The starting design is a nanobody (VHH) modelled against the phage head closure protein from Eubacteriales. It sits with all three CDRs on a patch of target strands and a neighbouring loop.

Target sequence: MIDSGELRDVIEIQEFTTSTDDNGFEIQDYKTMYTLRAKVKTQGTKEFMSADKSTTKLTVHVICRVRKGIDSDKYLFYNSKRWNIRHVHLMEDRQFITLTCEVSE

Starting nanobody: QWQLVESGGGLVQAGGSLRLSCTASGFTGPINEMGWYRQTAGNEREWVALIFSGLIANYADSVKGRFTISRDNAKNTVYLQMNSLKPEDTAVYYCTAEVLENYRRLDEYWGQGTPVTVSS

The two are predicted to dock like this:
């Protein structure tokens, strides 16, 4: 059960956008869709095993309320970093979602 | 000090319409989200509709297609157009505003509530 009082972090949900400058060059940018209250849980380092070595990435799990348009094509901005949203899980109460996010340098 | 000034409630027959408005003033930070919750006697408050400063609107399933939320960012005013009202829409409607404070903290503020009664 999620109590909304536990959502003490502030996150941004961003979408990737492109446009063209005056010279015809592509400009890529991240536009904020939402600024939300959330609970951010750092899971520490997640080990990725491969045939040659393990790879470690920072992972966070984020709980926030259901909002229209949040999916794995969007990005989390938190702690001055942009994170890839790998999975969006709708919780049983259908009022909250959990985002599984990995930092992308 | 901050204020949320609500208007537009009242008594209406089923099938009718009402328009609620709420104006926010006196806040020191930008208003991120505005919207409406409602509460019937003996029950928890339920969200109705919310609209962000970027004008993305979100609706509870029970009101989709009947209610429309809109927002005038220049006036810090949110409107809720309620059409095809049903007796089960009877509740106290609370305006809310979510304000971004200097340290990136989102604080939620509530109006005093506006009663809406839908008679059959």
């Amino acid at each position: 059960m999620i109590d909304s009082g536990e959502l003490r972090d502030v996150i941004e949900i961003q979408e990737f956008t492109t446009s063209t400058d005056d010279n015809g060059f592509e400009i890529q940018d991240y536009k904020t869709m939402y600024t939300l209250r959330a609970k951010v849980k750092t899971q520490g380092t997640k080990e990725f095993m491969s045939a040659d070595k393990s790879t470690t990435k920072l992972t966070v799990h984020v709980i926030c309320r259901v909002r229209k348009g949040i999916d794995s094509d969007k990005y989390l901005f938190y702690n001055s970093k942009r994170w890839n949203i790998r999975h969006v899980h709708l919780m049983e109460d259908r009022q909250f979602i959990t985002l599984t996010c990995e930092v992308s340098e | 000090q901050w204020q949320l000034v609500e208007s537009g409630g009242g008594l209406v027959q089923a099938g009718g319409s009402l328009r609620l408005s709420c104006t926010a003033s006196g806040f020191t930070g930008p208003i991120n989200e505005m919207g409406w919750y409602r509460q019937t006697a003996g029950n928890e408050r339920e969200w109705v509709a919310l609209i962000f400063s970027g004008l993305i609107a979100n609706y509870a399933d029970s009101v989709k297609g009947r209610f429309t939320i809109s927002r005038d960012n220049a006036k810090n005013t949110v409107y809720l157009q309620m059409n095809s009202l049903k007796p089960e829409d009877t509740a106290v409607y609370y305006c809310t505003a979510e304000v971004l404070e200097n340290y990136r903290r989102l604080d939620e503020y509530w109006g005093q509530g506006t009663p809406v009664t839908v008679s059959s």

Numbering runs sequentially along each chain, with no antibody scheme. In CDR1, Asn32 hydrogen-bonds to the backbone of target Thr35, and Glu33 forms a salt bridge with target Arg67. In CDR2, Phe52 lies against target Tyr34, Leu36 and Arg67, and Ile56 against target Met33 and Tyr34, while Asn58 rests on target Arg67 and hydrogen-bonds to the backbone of target Lys68. In CDR3, Leu106 covers target Val10, Thr35, Leu36 and Arg37. That last arginine also touches binder Glu98 and pairs with binder Glu108.

All structures and outcomes here are computed, and none has been checked by experiment. Each trial is compared with the best design so far, which I call the template.

Trial 1 combines N32T, F52Y and N58I, and predicted binding is sharply reduced. The variant has no reliable placement, so only the old contacts offer clues. Both asparagines made hydrogen bonds to the target backbone, which threonine may not reproduce and an isoleucine side chain cannot. The tyrosine also adds a hydroxyl, and the three effects can't be separated.

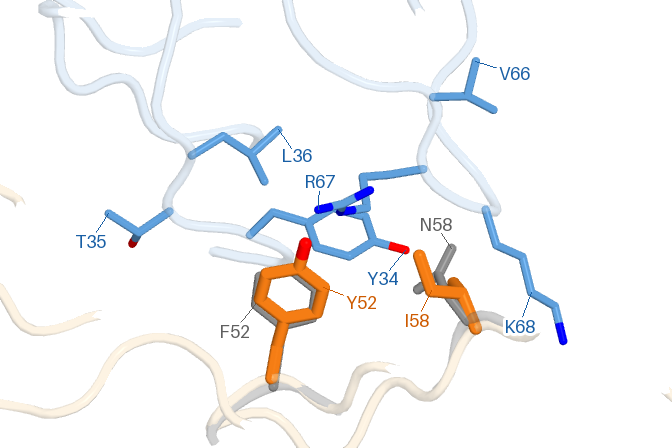
F52Y and N58I are overlaid on the template's pose near target Tyr34, Leu36, Arg67 and Lys68, with old side chains gray, new ones orange and target residues blue. The close-ups each come from a single predicted structure, whose polar contacts are dashed; some don't hold up in repeat predictions, and the text doesn't count them.

Trial 2, F52S, outperforms the template in silico. Where phenylalanine touched target Tyr34, Leu36 and Arg67, serine touches only Tyr34. A longer list of contacts need not mean a better fit, and the ring may have been crowding the arginine that binder Glu33 and Asn58 also use. F52S is carried forward.

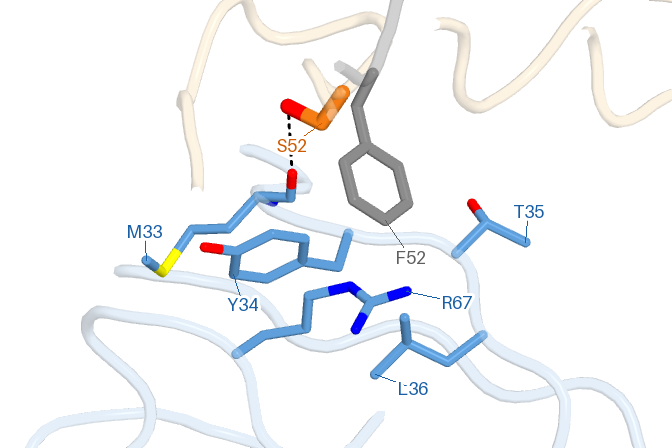
F52S is shown with target Tyr34, Leu36 and Arg67.

With N32S, E33Y and L106F in trial 3, the modelled interface deteriorates badly. No convincing complex emerges. Tyrosine lacks the charge that paired with target Arg67, serine may be too short to reach the backbone of target Thr35, and phenylalanine is bulkier than the leucine it replaces. Any of these could contribute.

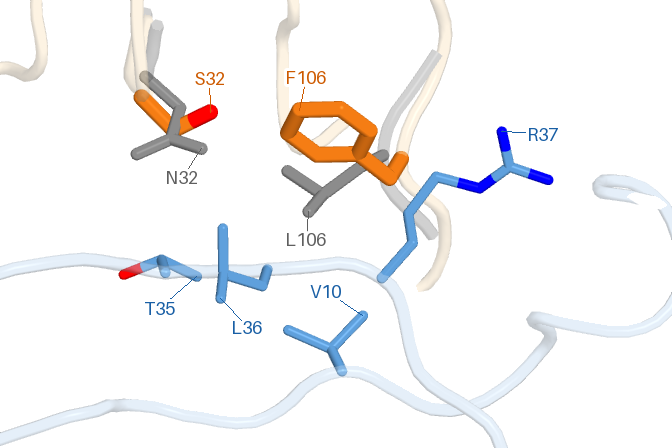
L106F and N32S are overlaid on the template's pose beside target Val10, Thr35, Leu36 and Arg37.

E98H, in trial 4, is predicted to be neutral. In this template the glutamate only grazes target Thr35 and Arg37, and histidine makes no lasting contact, so there seems little to lose. Nearby, binder Asn32 shifts how it hydrogen-bonds to target Thr35, and binder Leu106 loses touch with target Val10. The template keeps Glu98.

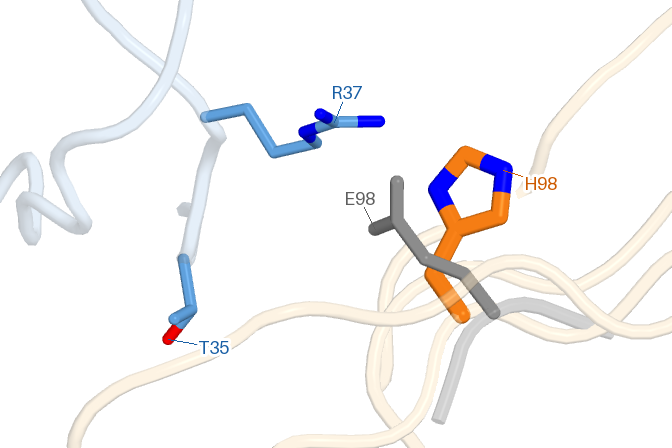
E98H is shown with target Thr35 and Arg37.

Trial 5 makes L106V, which underperforms in silico. Valine still reaches target Val10 and Arg37 but gives up Thr35 and Leu36. It is hydrophobic too, but one carbon smaller, and apparently cannot span the patch that leucine covers.

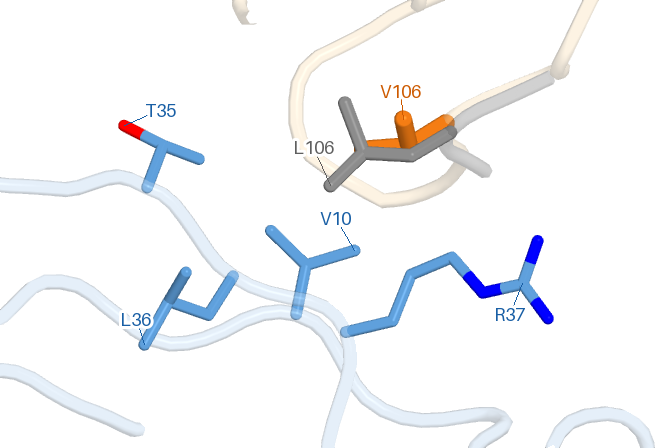
L106V is shown against target Val10, Thr35, Leu36 and Arg37.

In trial 6, N32D is predicted to be severely damaging. Asparagine hydrogen-bonded to the backbone of target Thr35, whereas the aspartate variant cannot be placed with confidence. The two side chains have almost the same shape, but aspartate is charged and cannot donate a hydrogen bond. A plausible reading is that the amide donates to a backbone carbonyl, which a carboxylate would repel.

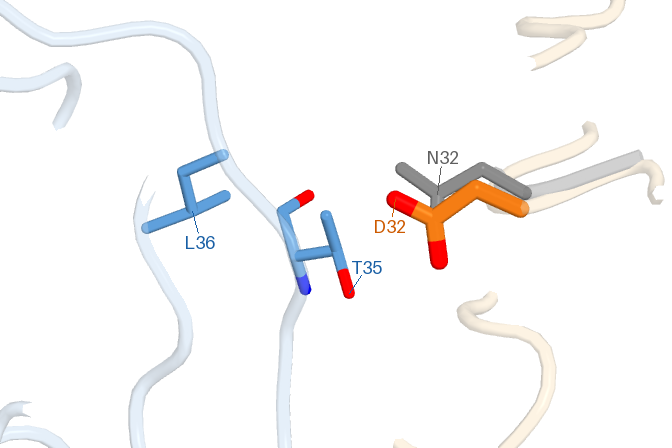
N32D is overlaid on the template's pose next to target Thr35 and Leu36.

Trial 7 tries L106E, and predicted binding is greatly reduced. The model finds no dependable arrangement for the pair. Target Arg37 might look like a partner for glutamate, but leucine also covered target Val10, Thr35 and Leu36, and burying a charge on that largely nonpolar surface is probably costly.

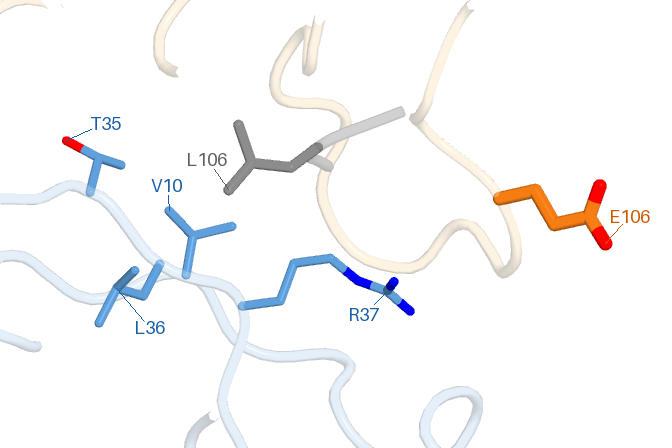
L106E is overlaid on the template's pose by target Val10, Thr35, Leu36 and Arg37.

Trial 8 brings together L55G, E101I and Y103P, and the modelled interface improves. None of the old residues had a steady contact, and among the new ones only Pro103 brushes target Val10, so contacts don't explain the gain. Glycine and proline alter which backbone shapes a loop can take, which may matter, but no single change can be credited. All three join the template.

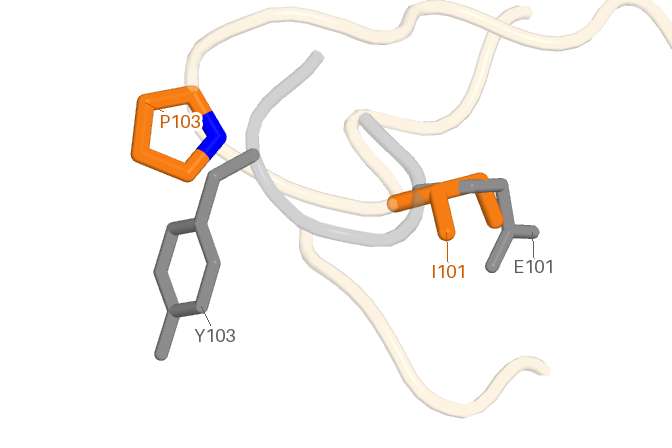
Y103P and E101I are shown with no target residue close enough to draw.

E33R, in trial 9, is predicted to be strongly deleterious. The glutamate formed a salt bridge with target Arg67, and after the charge reversal there is no trustworthy pose. Two arginines would face each other, probably turning attraction into repulsion while adding bulk.

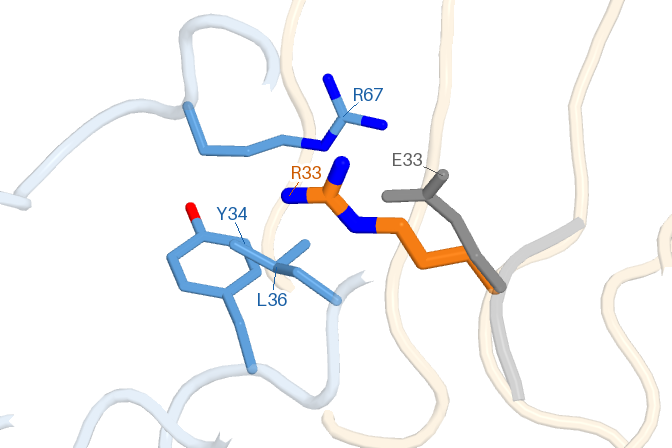
E33R is overlaid on the template's pose near target Tyr34, Leu36 and Arg67.

Trial 10 makes R105V, and predicted binding is essentially unchanged. Arginine and valine both just skim target Val10. That such different side chains fare alike suggests a peripheral position. Arg105 stays in the template.

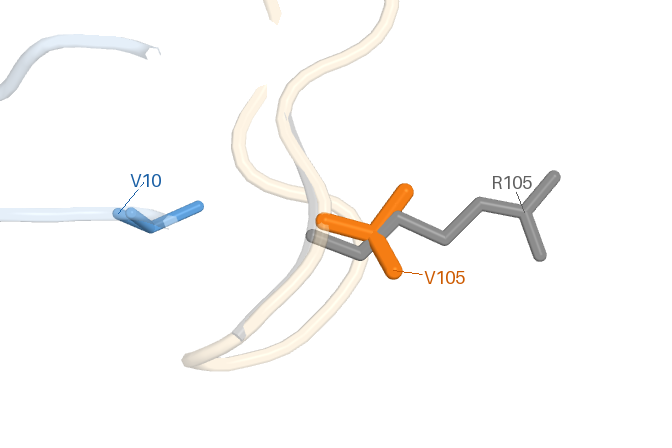
R105V is shown with target Val10.

In trial 11, N58E underperforms the template in silico. Glutamate keeps the contact with target Arg67 and the hydrogen bond to the backbone of target Lys68, and it now leans on that lysine too. However, it loses a hydrogen bond to target Tyr34 that asparagine makes in the current template. An acid beside two basic residues looks attractive, yet the shorter amide seems to suit the local geometry better.

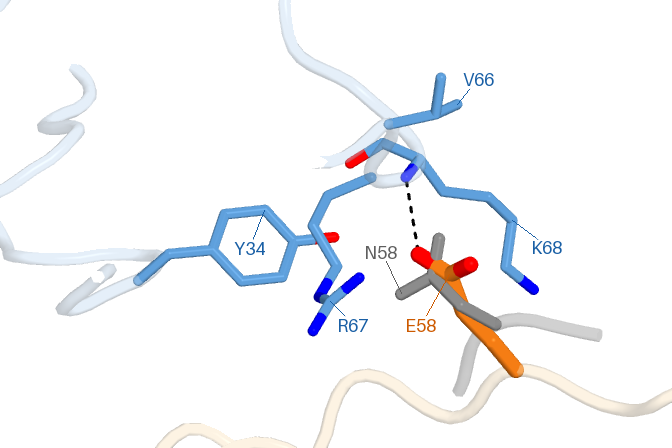
N58E is shown with target Tyr34, Val66, Arg67 and Lys68.

Trial 12, S53P, is predicted to be beneficial. Neither residue holds a contact with the target, so the interface offers no direct explanation. Proline restricts the backbone and might steady CDR2 in a useful shape. The change is carried forward.

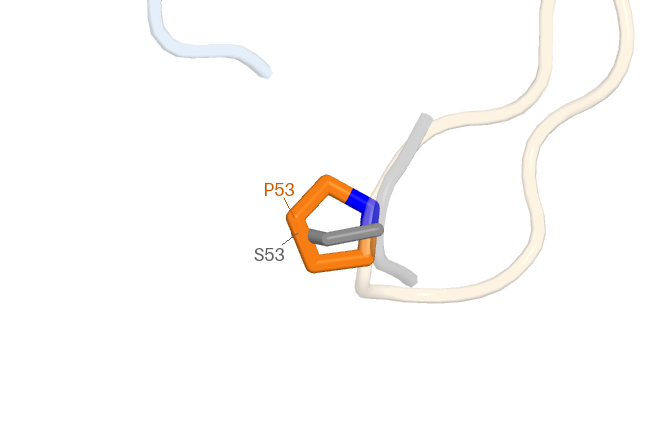
S53P is shown with no target residue near enough to draw.

With I56V in trial 13, the modelled interface deteriorates. Isoleucine lay against target Met33 and Tyr34, while valine keeps Tyr34 and trades Met33 for target Lys68. Only a methyl group's worth of bulk is gone, but the hydrophobic contact with methionine appears to be worth more than its replacement.

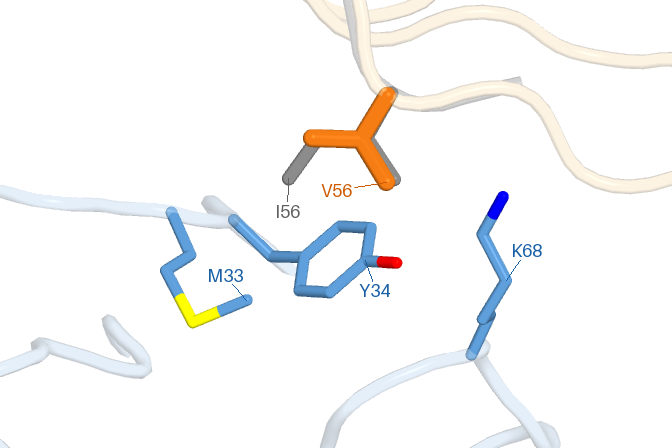
I56V is shown with target Met33, Tyr34 and Lys68.

Trial 14 takes L106F on its own, and predicted binding is reduced. Phenylalanine covers the same target residues as leucine and adds a hydrogen bond from its backbone to target Arg37. Over in CDR2, though, the backbone of binder Ala57 loses its hydrogen bond to target Lys68. The larger ring may shift how the nanobody sits, so that a local gain is paid for elsewhere.

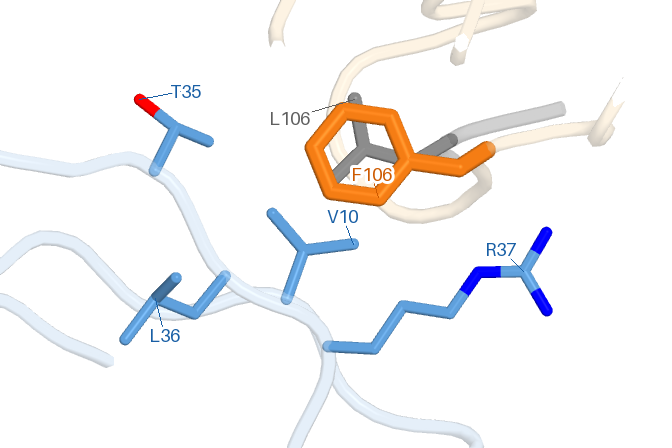
L106F is shown against target Val10, Thr35, Leu36 and Arg37.

L106R, in trial 15, underperforms by a wide margin in silico. The variant has no well-defined position on the target. Arginine would put a positive charge where leucine covered target Val10 and Leu36, right beside target Arg37, so both burial and repulsion probably count against it.

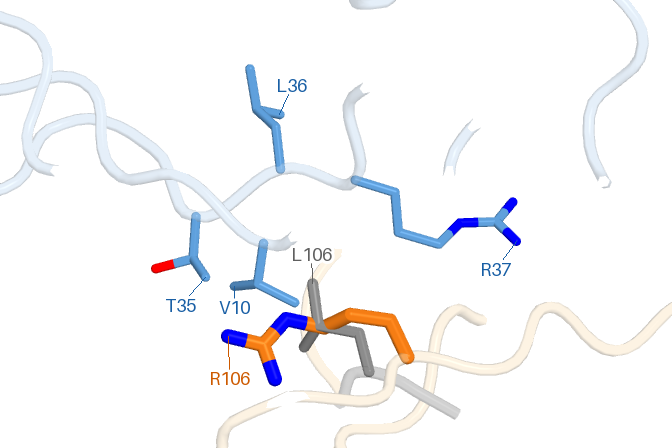
L106R is overlaid on the template's pose by target Val10, Thr35, Leu36 and Arg37.

Trial 16 combines N32H, L50D and N58W, a set predicted to be highly damaging. There is no credible complex to inspect. Rings replace both hydrogen-bonding asparagines, and a charge replaces binder Leu50, which only lightly touched target Arg67. Lost hydrogen bonds and crowding are plausible causes, but the blame can't be assigned to one change.

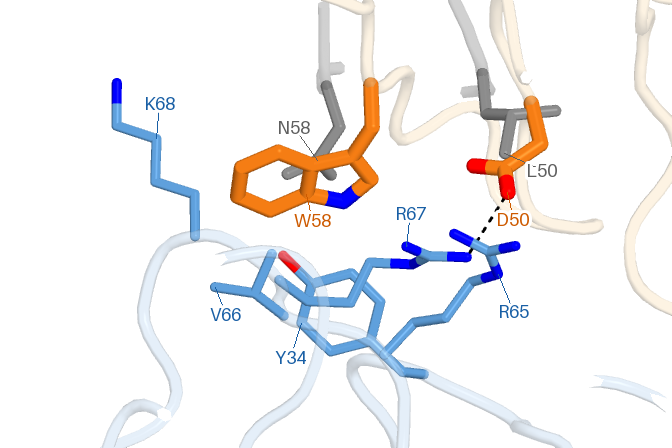
N58W and L50D are overlaid on the template's pose near target Tyr34, Arg67 and Lys68.

In trial 17, I56S is predicted to be deleterious. Serine keeps contact with target Tyr34 but no longer reaches target Met33. The hydrogen bonds from binder Ala57 to target Lys68 and from binder Asn58 to target Tyr34 also disappear, which suggests that isoleucine helps hold this stretch of CDR2 in place.

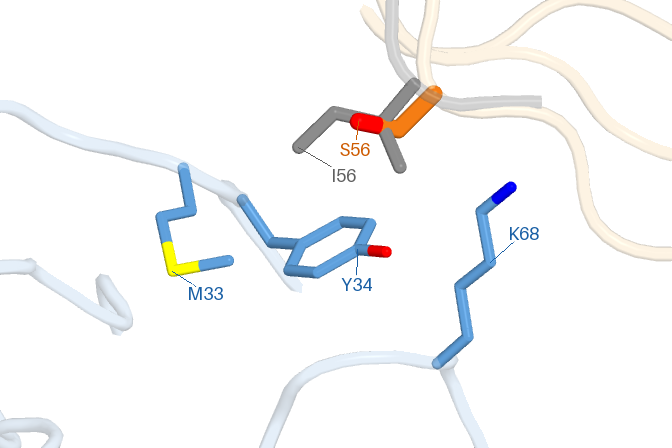
I56S is shown with target Met33, Tyr34 and Lys68.

The best design overall is the template from trial 12, carrying F52S, S53P, L55G, E101I and Y103P. It far outperforms the start in silico, although its interface is predicted with only moderate confidence.

Final nanobody: QWQLVESGGGLVQAGGSLRLSCTASGFTGPINEMGWYRQTAGNEREWVALISPGGIANYADSVKGRFTISRDNAKNTVYLQMNSLKPEDTAVYYCTAEVLINPRRLDEYWGQGTPVTVSS

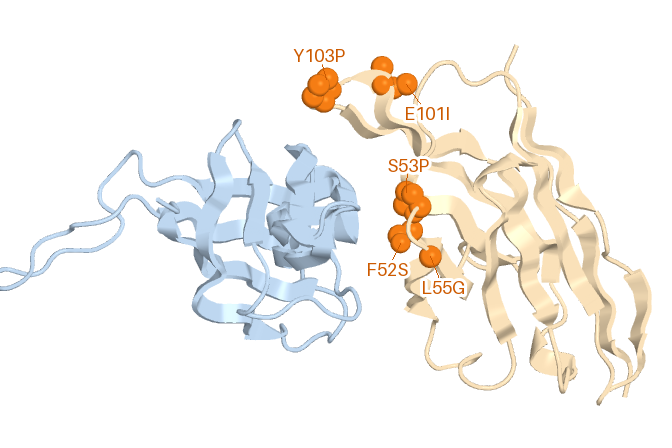
The whole final complex is shown with the target pale blue, the binder pale orange and the side chains that differ from the start as orange spheres.

For this target, the predictions favor well-matched polar contacts alongside aliphatic side chains of the right size. On the polar side, they favor binder Asn32 at the backbone of target Thr35, binder Glu33 opposite target Arg67, and binder Asn58 linking target Tyr34 to the backbone of target Lys68, a lysine that the backbone of binder Ala57 also engages. For packing, they favor binder Ile56 on target Met33 and Tyr34, and binder Leu106 across target Val10, Thr35, Leu36 and Arg37. Binder position 52 does better with a small serine than with phenylalanine, and loop positions with little or no contact are worth varying, given the predicted gains from S53P and from L55G, E101I and Y103P as a set.

Binder positions 98 and 105 each tolerate the one replacement tried. What the predictions disfavor in the binder is an acid at 32 or 58, a charge reversal at 33, a smaller side chain at 56, and a shorter, bulkier or, above all, charged residue at 106.